Biochemist: How does the starting minibinder sit on its target, a DUF503 domain-containing protein from Syntrophomonadaceae?

Target: MYVIYGHCELFLPYAANLKDKRMVIRSILDRLKKRINISALEIKYQDLWQRSMLGFAAVAASQTDLNLIREAVRSTLDLHLSEAEIIGLNFDIIPIISD

Starting design: NDDDAEKAVLKALKKDLAKILEKVIDHFSKKKKASSGKKKKRLGKYIKKAKKLLKMLDKVKSIDEFKAVVKKLQALLLQYLKDEANAQ

The two are predicted to dock like this:
């Protein structure tokens, strides 16, 4: 069993107002939550049109699930590359070794 | 029977999540030792919340209650990330 948590910083070059940004961010977060059991939200830049920082946290039952969570986060962000550029993506992992 | 198998799975899940919570507490305790001021106080609060989750986990009797504790741990980690992102 593992804890994985981290953040992603995004640049939204085409957002013309907060509504445009929030629509893109909502789409990303909703798709993530639909694909995997993850908690995620915007953690910084809530008032900026062209920037966002998303936080996420999940508990993975196995190393296989951990890898699936990483892949789901990356691929979901990649699906939105026309609307949001990935400036950075960082994960921290807390492993447990079972006897 | 299915009830006995479900109880055995829940017991194993609770044991594993308790170990994870202990490692989260240890992880934040190490960060707290290396910190000062407002960050040290915030880390103290996260440790206290994680210890409360460990007590709550001991009382869990169903998979739904187990999932609720997992959600609370995830929310605690999100709050930590939010506080860290906005403290700088």

Structural biologist: All structures and effects on binding here are computed predictions, not measurements. The binder lays helices 1 and 3 against the target's strands. On helix 1, Ile20 covers the target's N-terminal residues and His27 hydrogen-bonds to target Tyr5. On helix 3, Gln74 hydrogen-bonds to target Ser39 and the Val59 backbone, while Leu77, Leu78 and Leu81 rest on the sheet. This is our initial working design.

Biochemist: Does mutating binder Lys71 to Val and Leu81 to Tyr leave binding unchanged?

Structural biologist: No, predicted binding falls sharply. Lys71 only grazes target Asn37 and Ser39, while Leu81 lies against target Tyr5 and Gly6. Tyrosine may be too bulky there, but the mutant cannot be placed reliably, and neither mutation is isolated.

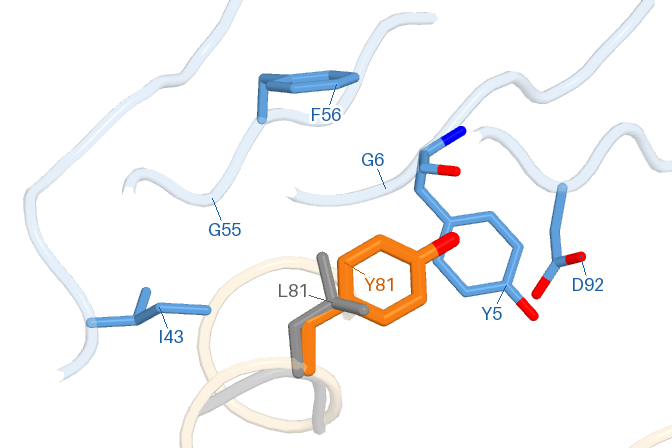
Leu81 to Tyr, overlaid on the earlier pose near target Tyr5 and Gly6, with the old side chain gray, the new one orange and target residues blue. Only one of the repeated predictions is pictured each time, with dashes for its possible hydrogen bonds; a bond that most other predictions lack is treated as absent in the text.

Biochemist: True or false: Ile20 to Gln with His27 to Glu would favour binding.

Structural biologist: False; it is predicted to disfavour binding strongly. Ile20 contacts target Met1, Tyr2, Val3 and Ile96, and His27 meets target Tyr5 and Ile94. The new contacts are uncertain, but more polar side chains probably suit this greasy patch poorly.

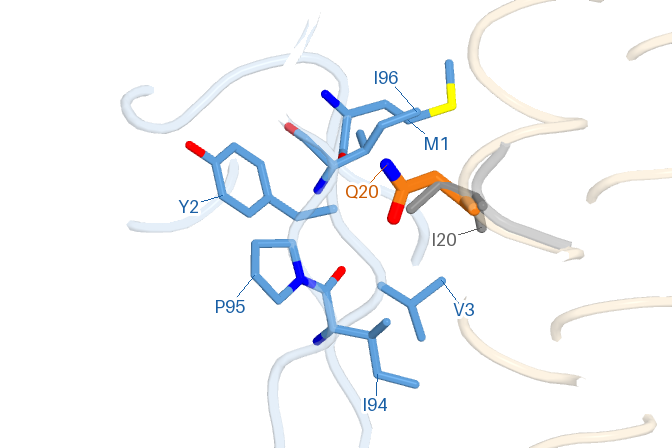
Ile20 to Gln, overlaid on the earlier pose near target Met1, Tyr2 and Val3.

Biochemist: Does Gln74 to Val with Ala85 to Trp hurt or help?

Structural biologist: It hurts predicted binding badly, leaving no dependable arrangement. Valine's side chain cannot make Gln74's hydrogen bonds, and tryptophan may crowd the spot where Ala85 meets target Ile43 and Lys44. Either could be responsible.

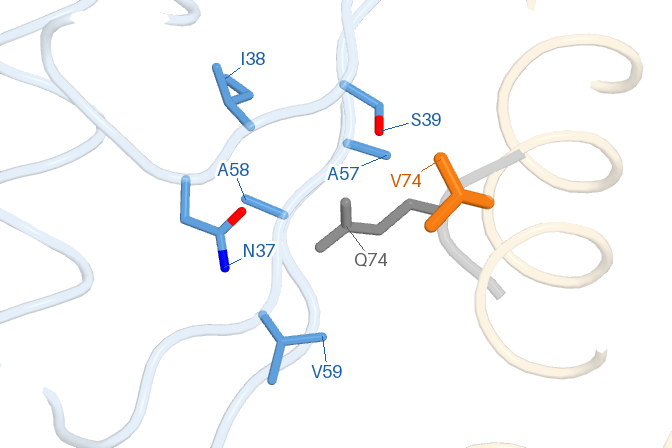
Gln74 to Val beside target Ser39, Ala57 and Val59.

Biochemist: Is complex formation favoured or disfavoured by Ile20 to Leu with Leu43 to Phe?

Structural biologist: Strongly favoured in the prediction, so both enter the working design. Leu20 keeps isoleucine's contacts and adds target Val59, while binder Leu77 gains target Val3. Leucine's different branching may fit better. Binder position 43, on helix 2, has no consistent target contact before or after, but could contribute indirectly.

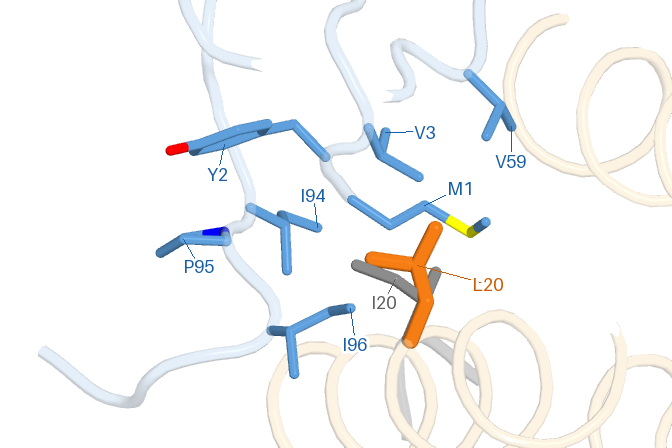
Ile20 to Leu among target Met1, Val3, Val59 and Ile96.

Biochemist: Does Lys71 to Asn leave binding unchanged?

Structural biologist: No, predicted binding goes up, and Asn71 is kept. In the working design Lys71 hydrogen-bonds to target Asn37, which asparagine merely brushes, so local contacts don't explain the gain. Elsewhere, binder Leu73 gains target Val3 and binder Lys23 gains target Pro95, while helix 1 loses contacts with target Ile96.

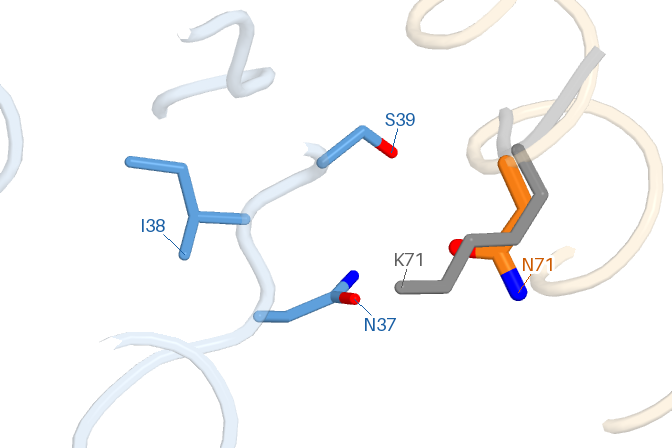
Lys71 to Asn beside target Asn37, Ile38 and Ser39.

Biochemist: True or false: relative to the working design, His27 to Val would favour binding.

Structural biologist: False; it is expected to disfavour binding. Valine still touches target Ile94 but loses the hydrogen bond to target Tyr5. That may be the cost, although the recently gained contacts with target Val3 and Pro95 also disappear as helix 1 returns to target Ile96.

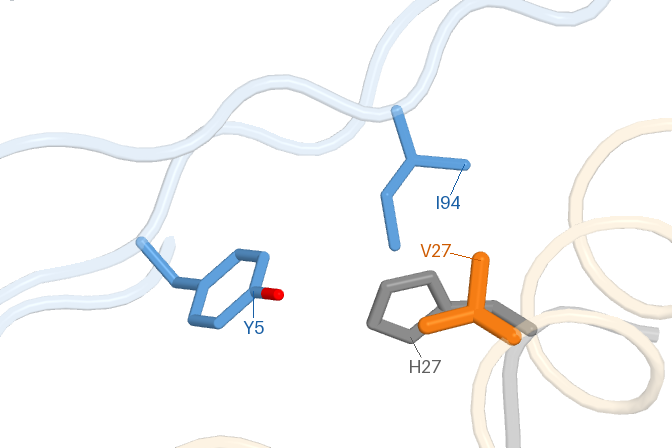
His27 to Val beside target Tyr5 and Ile94.

Biochemist: Say whether Leu81 to Glu hurts or helps.

Structural biologist: It hurts modelled binding greatly. Glutamate stays against target Tyr5 and Gly6 and even hydrogen-bonds to target His7, but sits close to the negative target Asp92. Repulsion and the cost of burying a charge probably outweigh that bond. Binder Leu77 and Leu78 also lose target Ala57.

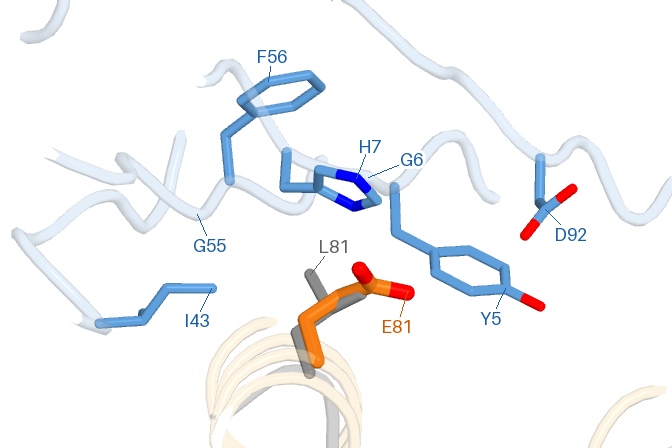
Leu81 to Glu near target Tyr5, His7 and Asp92.

Biochemist: Is complex formation favoured or disfavoured by His27 to Leu with Leu78 to Ala?

Structural biologist: Heavily disfavoured, with no trustworthy placement predicted. Leu78 spans target Ser39 to Leu41 and Gly55 to Ala57, a surface alanine is probably too small to cover. Leu27 also cannot hydrogen-bond to target Tyr5, so the blame may be shared.

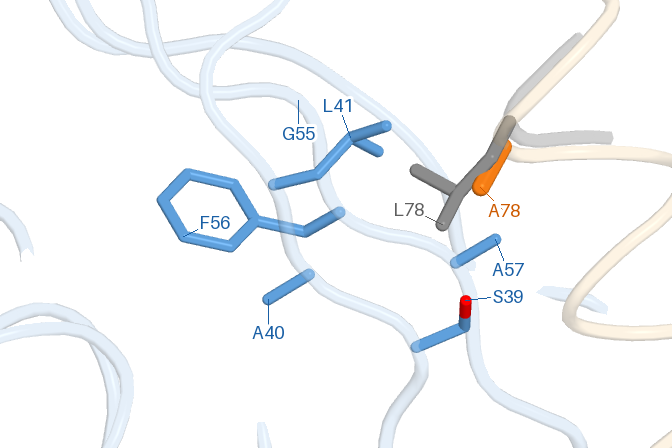
Leu78 to Ala over target Ser39, Leu41, Gly55 and Ala57.

Biochemist: Does Phe66 to Ala with Leu77 to Phe leave binding unchanged?

Structural biologist: No, computed binding goes up, and both join the working design. Phe77 keeps target Val3 and trades target Ala57 for Tyr5 and Ile94, while binder Leu81 gains target Gly55. Position 66 loses a faint touch on target Met1. His27's hydrogen bond to target Tyr5 goes too, so it is dispensable here. The new ring plausibly fills this hydrophobic patch better, though its effect isn't isolated.

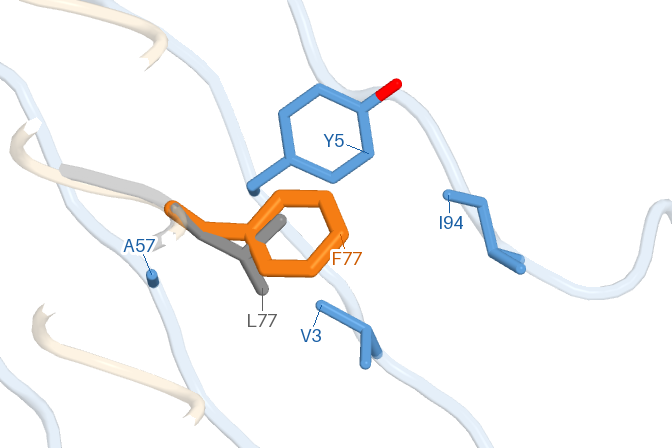
Leu77 to Phe among target Val3, Tyr5, Ala57 and Ile94.

Biochemist: True or false: Phe77 to Ile with Ala85 to Gly would favour binding.

Structural biologist: False; predicted binding weakens. Ile77 reaches target Ala57 instead of Ile94. Gly85 keeps the backbone hydrogen bond to target Lys44 but loses alanine's packing there and on target Ile43, whose backbone no longer bonds to binder Asn86. Both smaller residues may loosen the fit, and glycine may fray the helix.

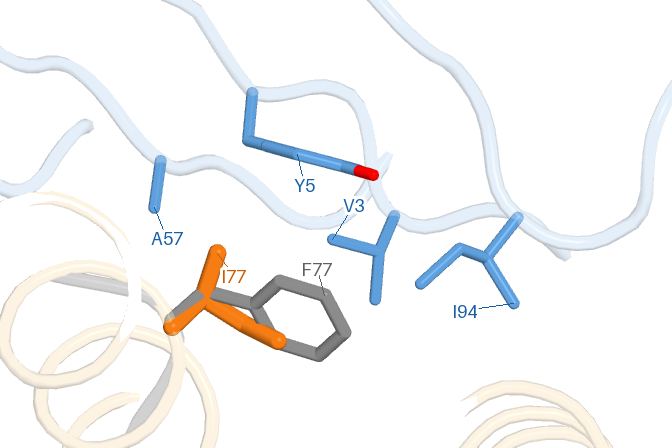
Phe77 to Ile among target Val3, Tyr5, Ala57 and Ile94.

Biochemist: Does Gln74 to Gly with Leu81 to Phe hurt or help?

Structural biologist: It hurts severely in the prediction, and the mutant's position is unclear. Glycine removes the side chain that bonds to target Ser39 and Val59. Phenylalanine may also be too large where Leu81 lies close to target Gly6 and Gly55.

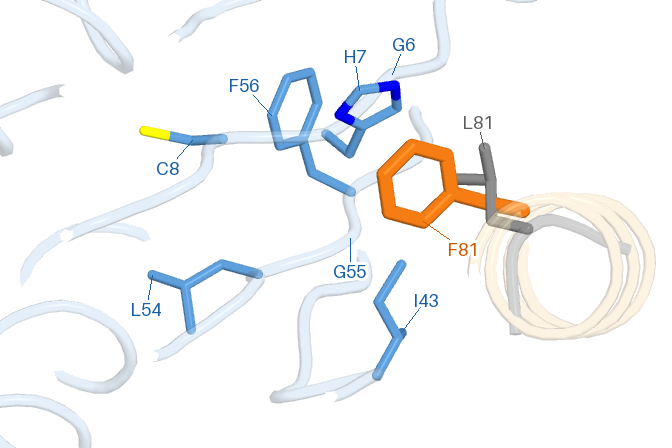
Leu81 to Phe, overlaid on the earlier pose near target Gly6 and Gly55.

Biochemist: Is complex formation favoured or disfavoured by Lys23 to His with Gln74 to Glu?

Structural biologist: Neither; the prediction is about the same, so the working design stays. His23 touches target Pro95 as lysine does. Glu74, shaped much like glutamine, keeps the packing on target Ala57 and Ala58 and is still modelled hydrogen-bonding to target Ser39 and the Val59 backbone.

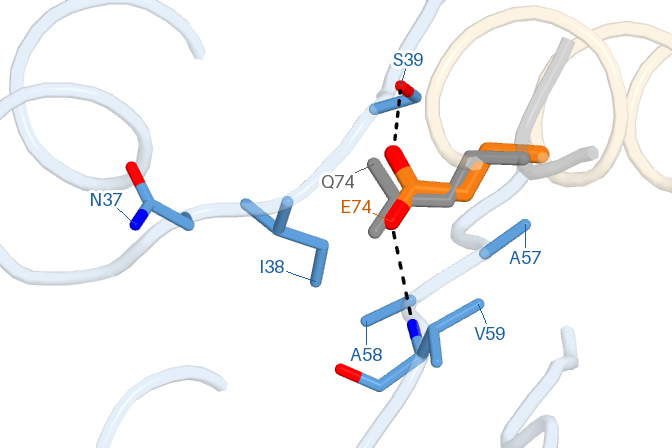
Gln74 to Glu beside target Ser39, Ala57, Ala58 and Val59.

Biochemist: Does Ala75 to Phe with Tyr80 to His leave binding unchanged?

Structural biologist: Yes, predicted binding is essentially unchanged, and neither is kept. Phe75 rests against target Ser39, which alanine only skims, while His80 gives up most of tyrosine's contact with target Tyr5. The effects may cancel, or both may be small.

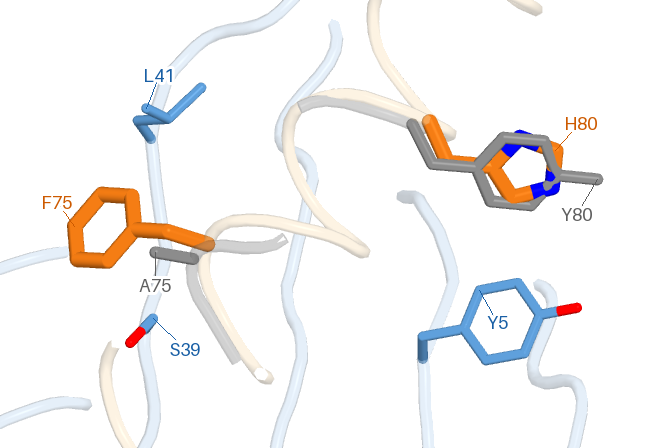
Tyr80 to His and Ala75 to Phe near target Tyr5, Ser39 and Leu41.

Biochemist: True or false: Leu73 to Phe would favour binding.

Structural biologist: False; computed binding goes down. The ring keeps target Val3 and adds target Val59, and binder Val24 gains target Ile94, but binder Leu78 loses target Ala57. Perhaps the extra bulk disturbs how helix 3 sits; added contacts need not mean a better fit.

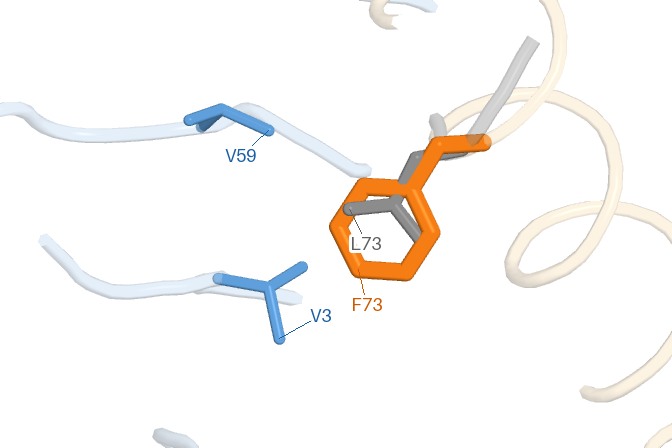
Leu73 to Phe beside target Val3 and Val59.

Biochemist: Say whether Leu78 to Glu with Tyr80 to Ile hurts or helps.

Structural biologist: It hurts predicted binding greatly. Glu78 hydrogen-bonds to target Ser39 and the Ala40 backbone but abandons target Gly55, Phe56 and Ala57, and binder Gln74 loses its bond to Ser39. Ile80 loses target Tyr5. The new polar contacts seem a poor substitute for hydrophobic coverage.

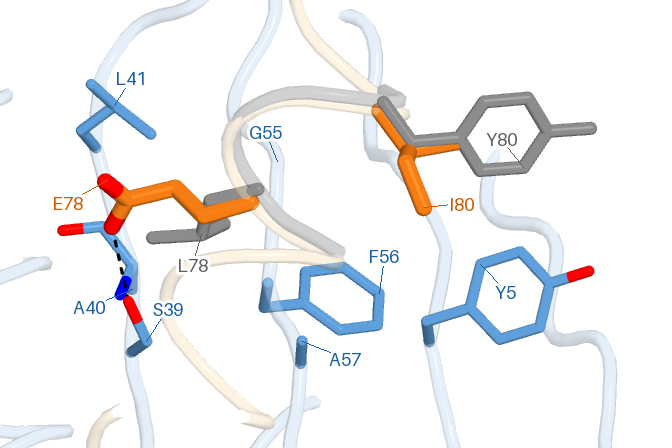
Leu78 to Glu and Tyr80 to Ile near target Tyr5, Ser39, Ala40 and Phe56.

Biochemist: Is complex formation favoured or disfavoured by Asp16 to Ser with Asn71 to Asp?

Structural biologist: Neither; it is predicted to be about the same, and the working design stands. Ser16 retains the contact with target Met1, and Asp71 brushes target Asn37 and Ser39 as asparagine does. These peripheral positions seem to tolerate small polar alternatives.

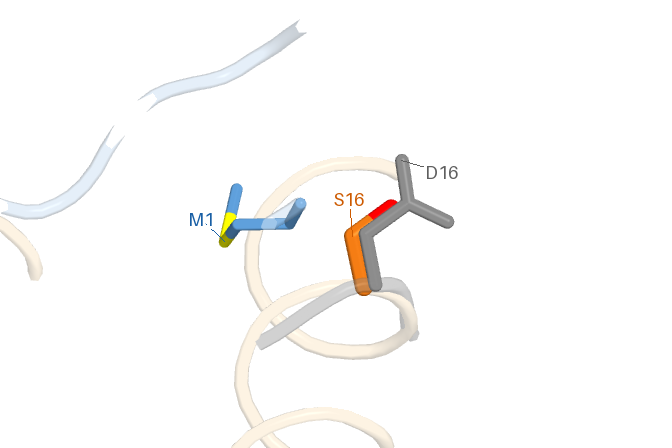
Asp16 to Ser beside target Met1.

Biochemist: Does Leu20 to Asp with Lys23 to Leu leave binding unchanged?

Structural biologist: No, expected binding goes down. Asp20 keeps target Met1 and Tyr2 but loses target Val3 and Val59, while Leu23 preserves the contact with target Pro95. A short, charged residue facing valines is the likelier cause, though the mutations come together.

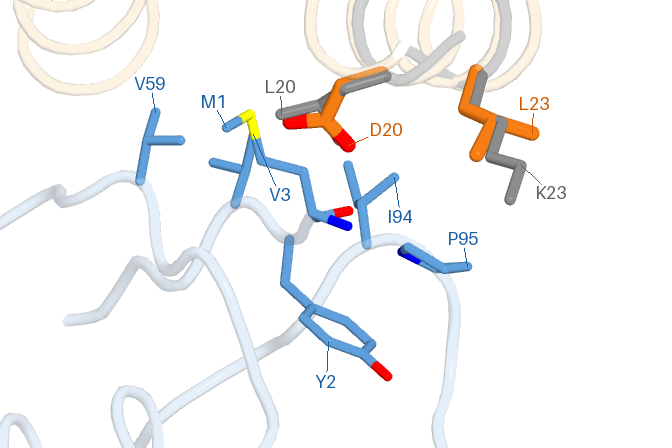
Leu20 to Asp and Lys23 to Leu near target Met1, Val3, Val59 and Pro95.

Biochemist: True or false: Gln74 to Phe with Phe77 to Val would favour binding.

Structural biologist: False; predicted binding is far poorer, with no convincing bound arrangement. Phenylalanine cannot replace Gln74's hydrogen bonds, and valine probably cannot bridge target Val3, Tyr5 and Ile94 as Phe77 does.

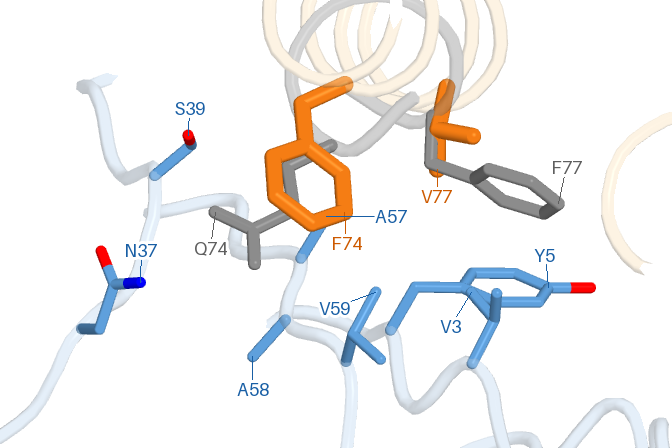
Gln74 to Phe and Phe77 to Val near target Val3, Tyr5, Ser39 and Val59.

Biochemist: Which design is best overall?

Structural biologist: The one carrying Ile20 to Leu, Leu43 to Phe, Phe66 to Ala, Lys71 to Asn and Leu77 to Phe. It is predicted to bind far better than the start, with a confidently modelled interface.

Final design: NDDDAEKAVLKALKKDLAKLLEKVIDHFSKKKKASSGKKKKRFGKYIKKAKKLLKMLDKVKSIDEAKAVVNKLQALFLQYLKDEANAQ

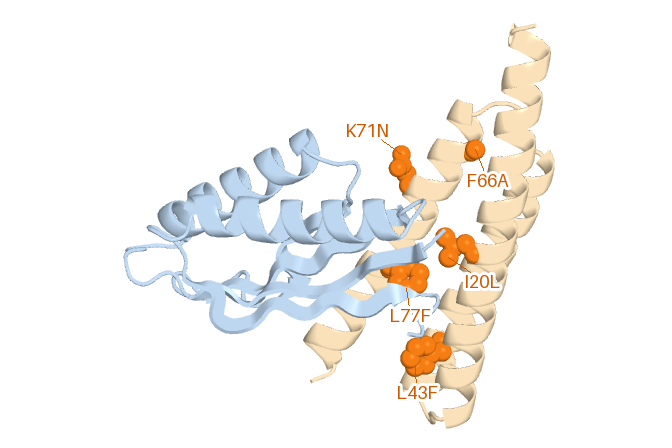
The final complex, with the target pale blue, the binder pale orange and side chains that differ from the start as orange spheres.

Biochemist: What does this target want from a binder?

Structural biologist: The predictions favour well-fitted hydrophobic side chains across its sheet: binder Leu20 against target Val3 and Val59, Phe77 across target Val3, Tyr5 and Ile94, and Leu78 and Leu81 around target Gly55. Binder position 74 appears to need glutamine or glutamate to hydrogen-bond with target Ser39 and the Val59 backbone. Alanine suits binder position 85 and histidine is worth keeping at 27, while 16, 23 and 71 tolerate some polar swaps.

They argue against acidic residues at binder positions 20, 78 and especially 81, near target Asp92, and against extra bulk at 73. Less certainly, since the evidence comes from paired mutations, they discourage aromatic rings at 81, shrinking 77 or 78, and removing the polar side chain at 74.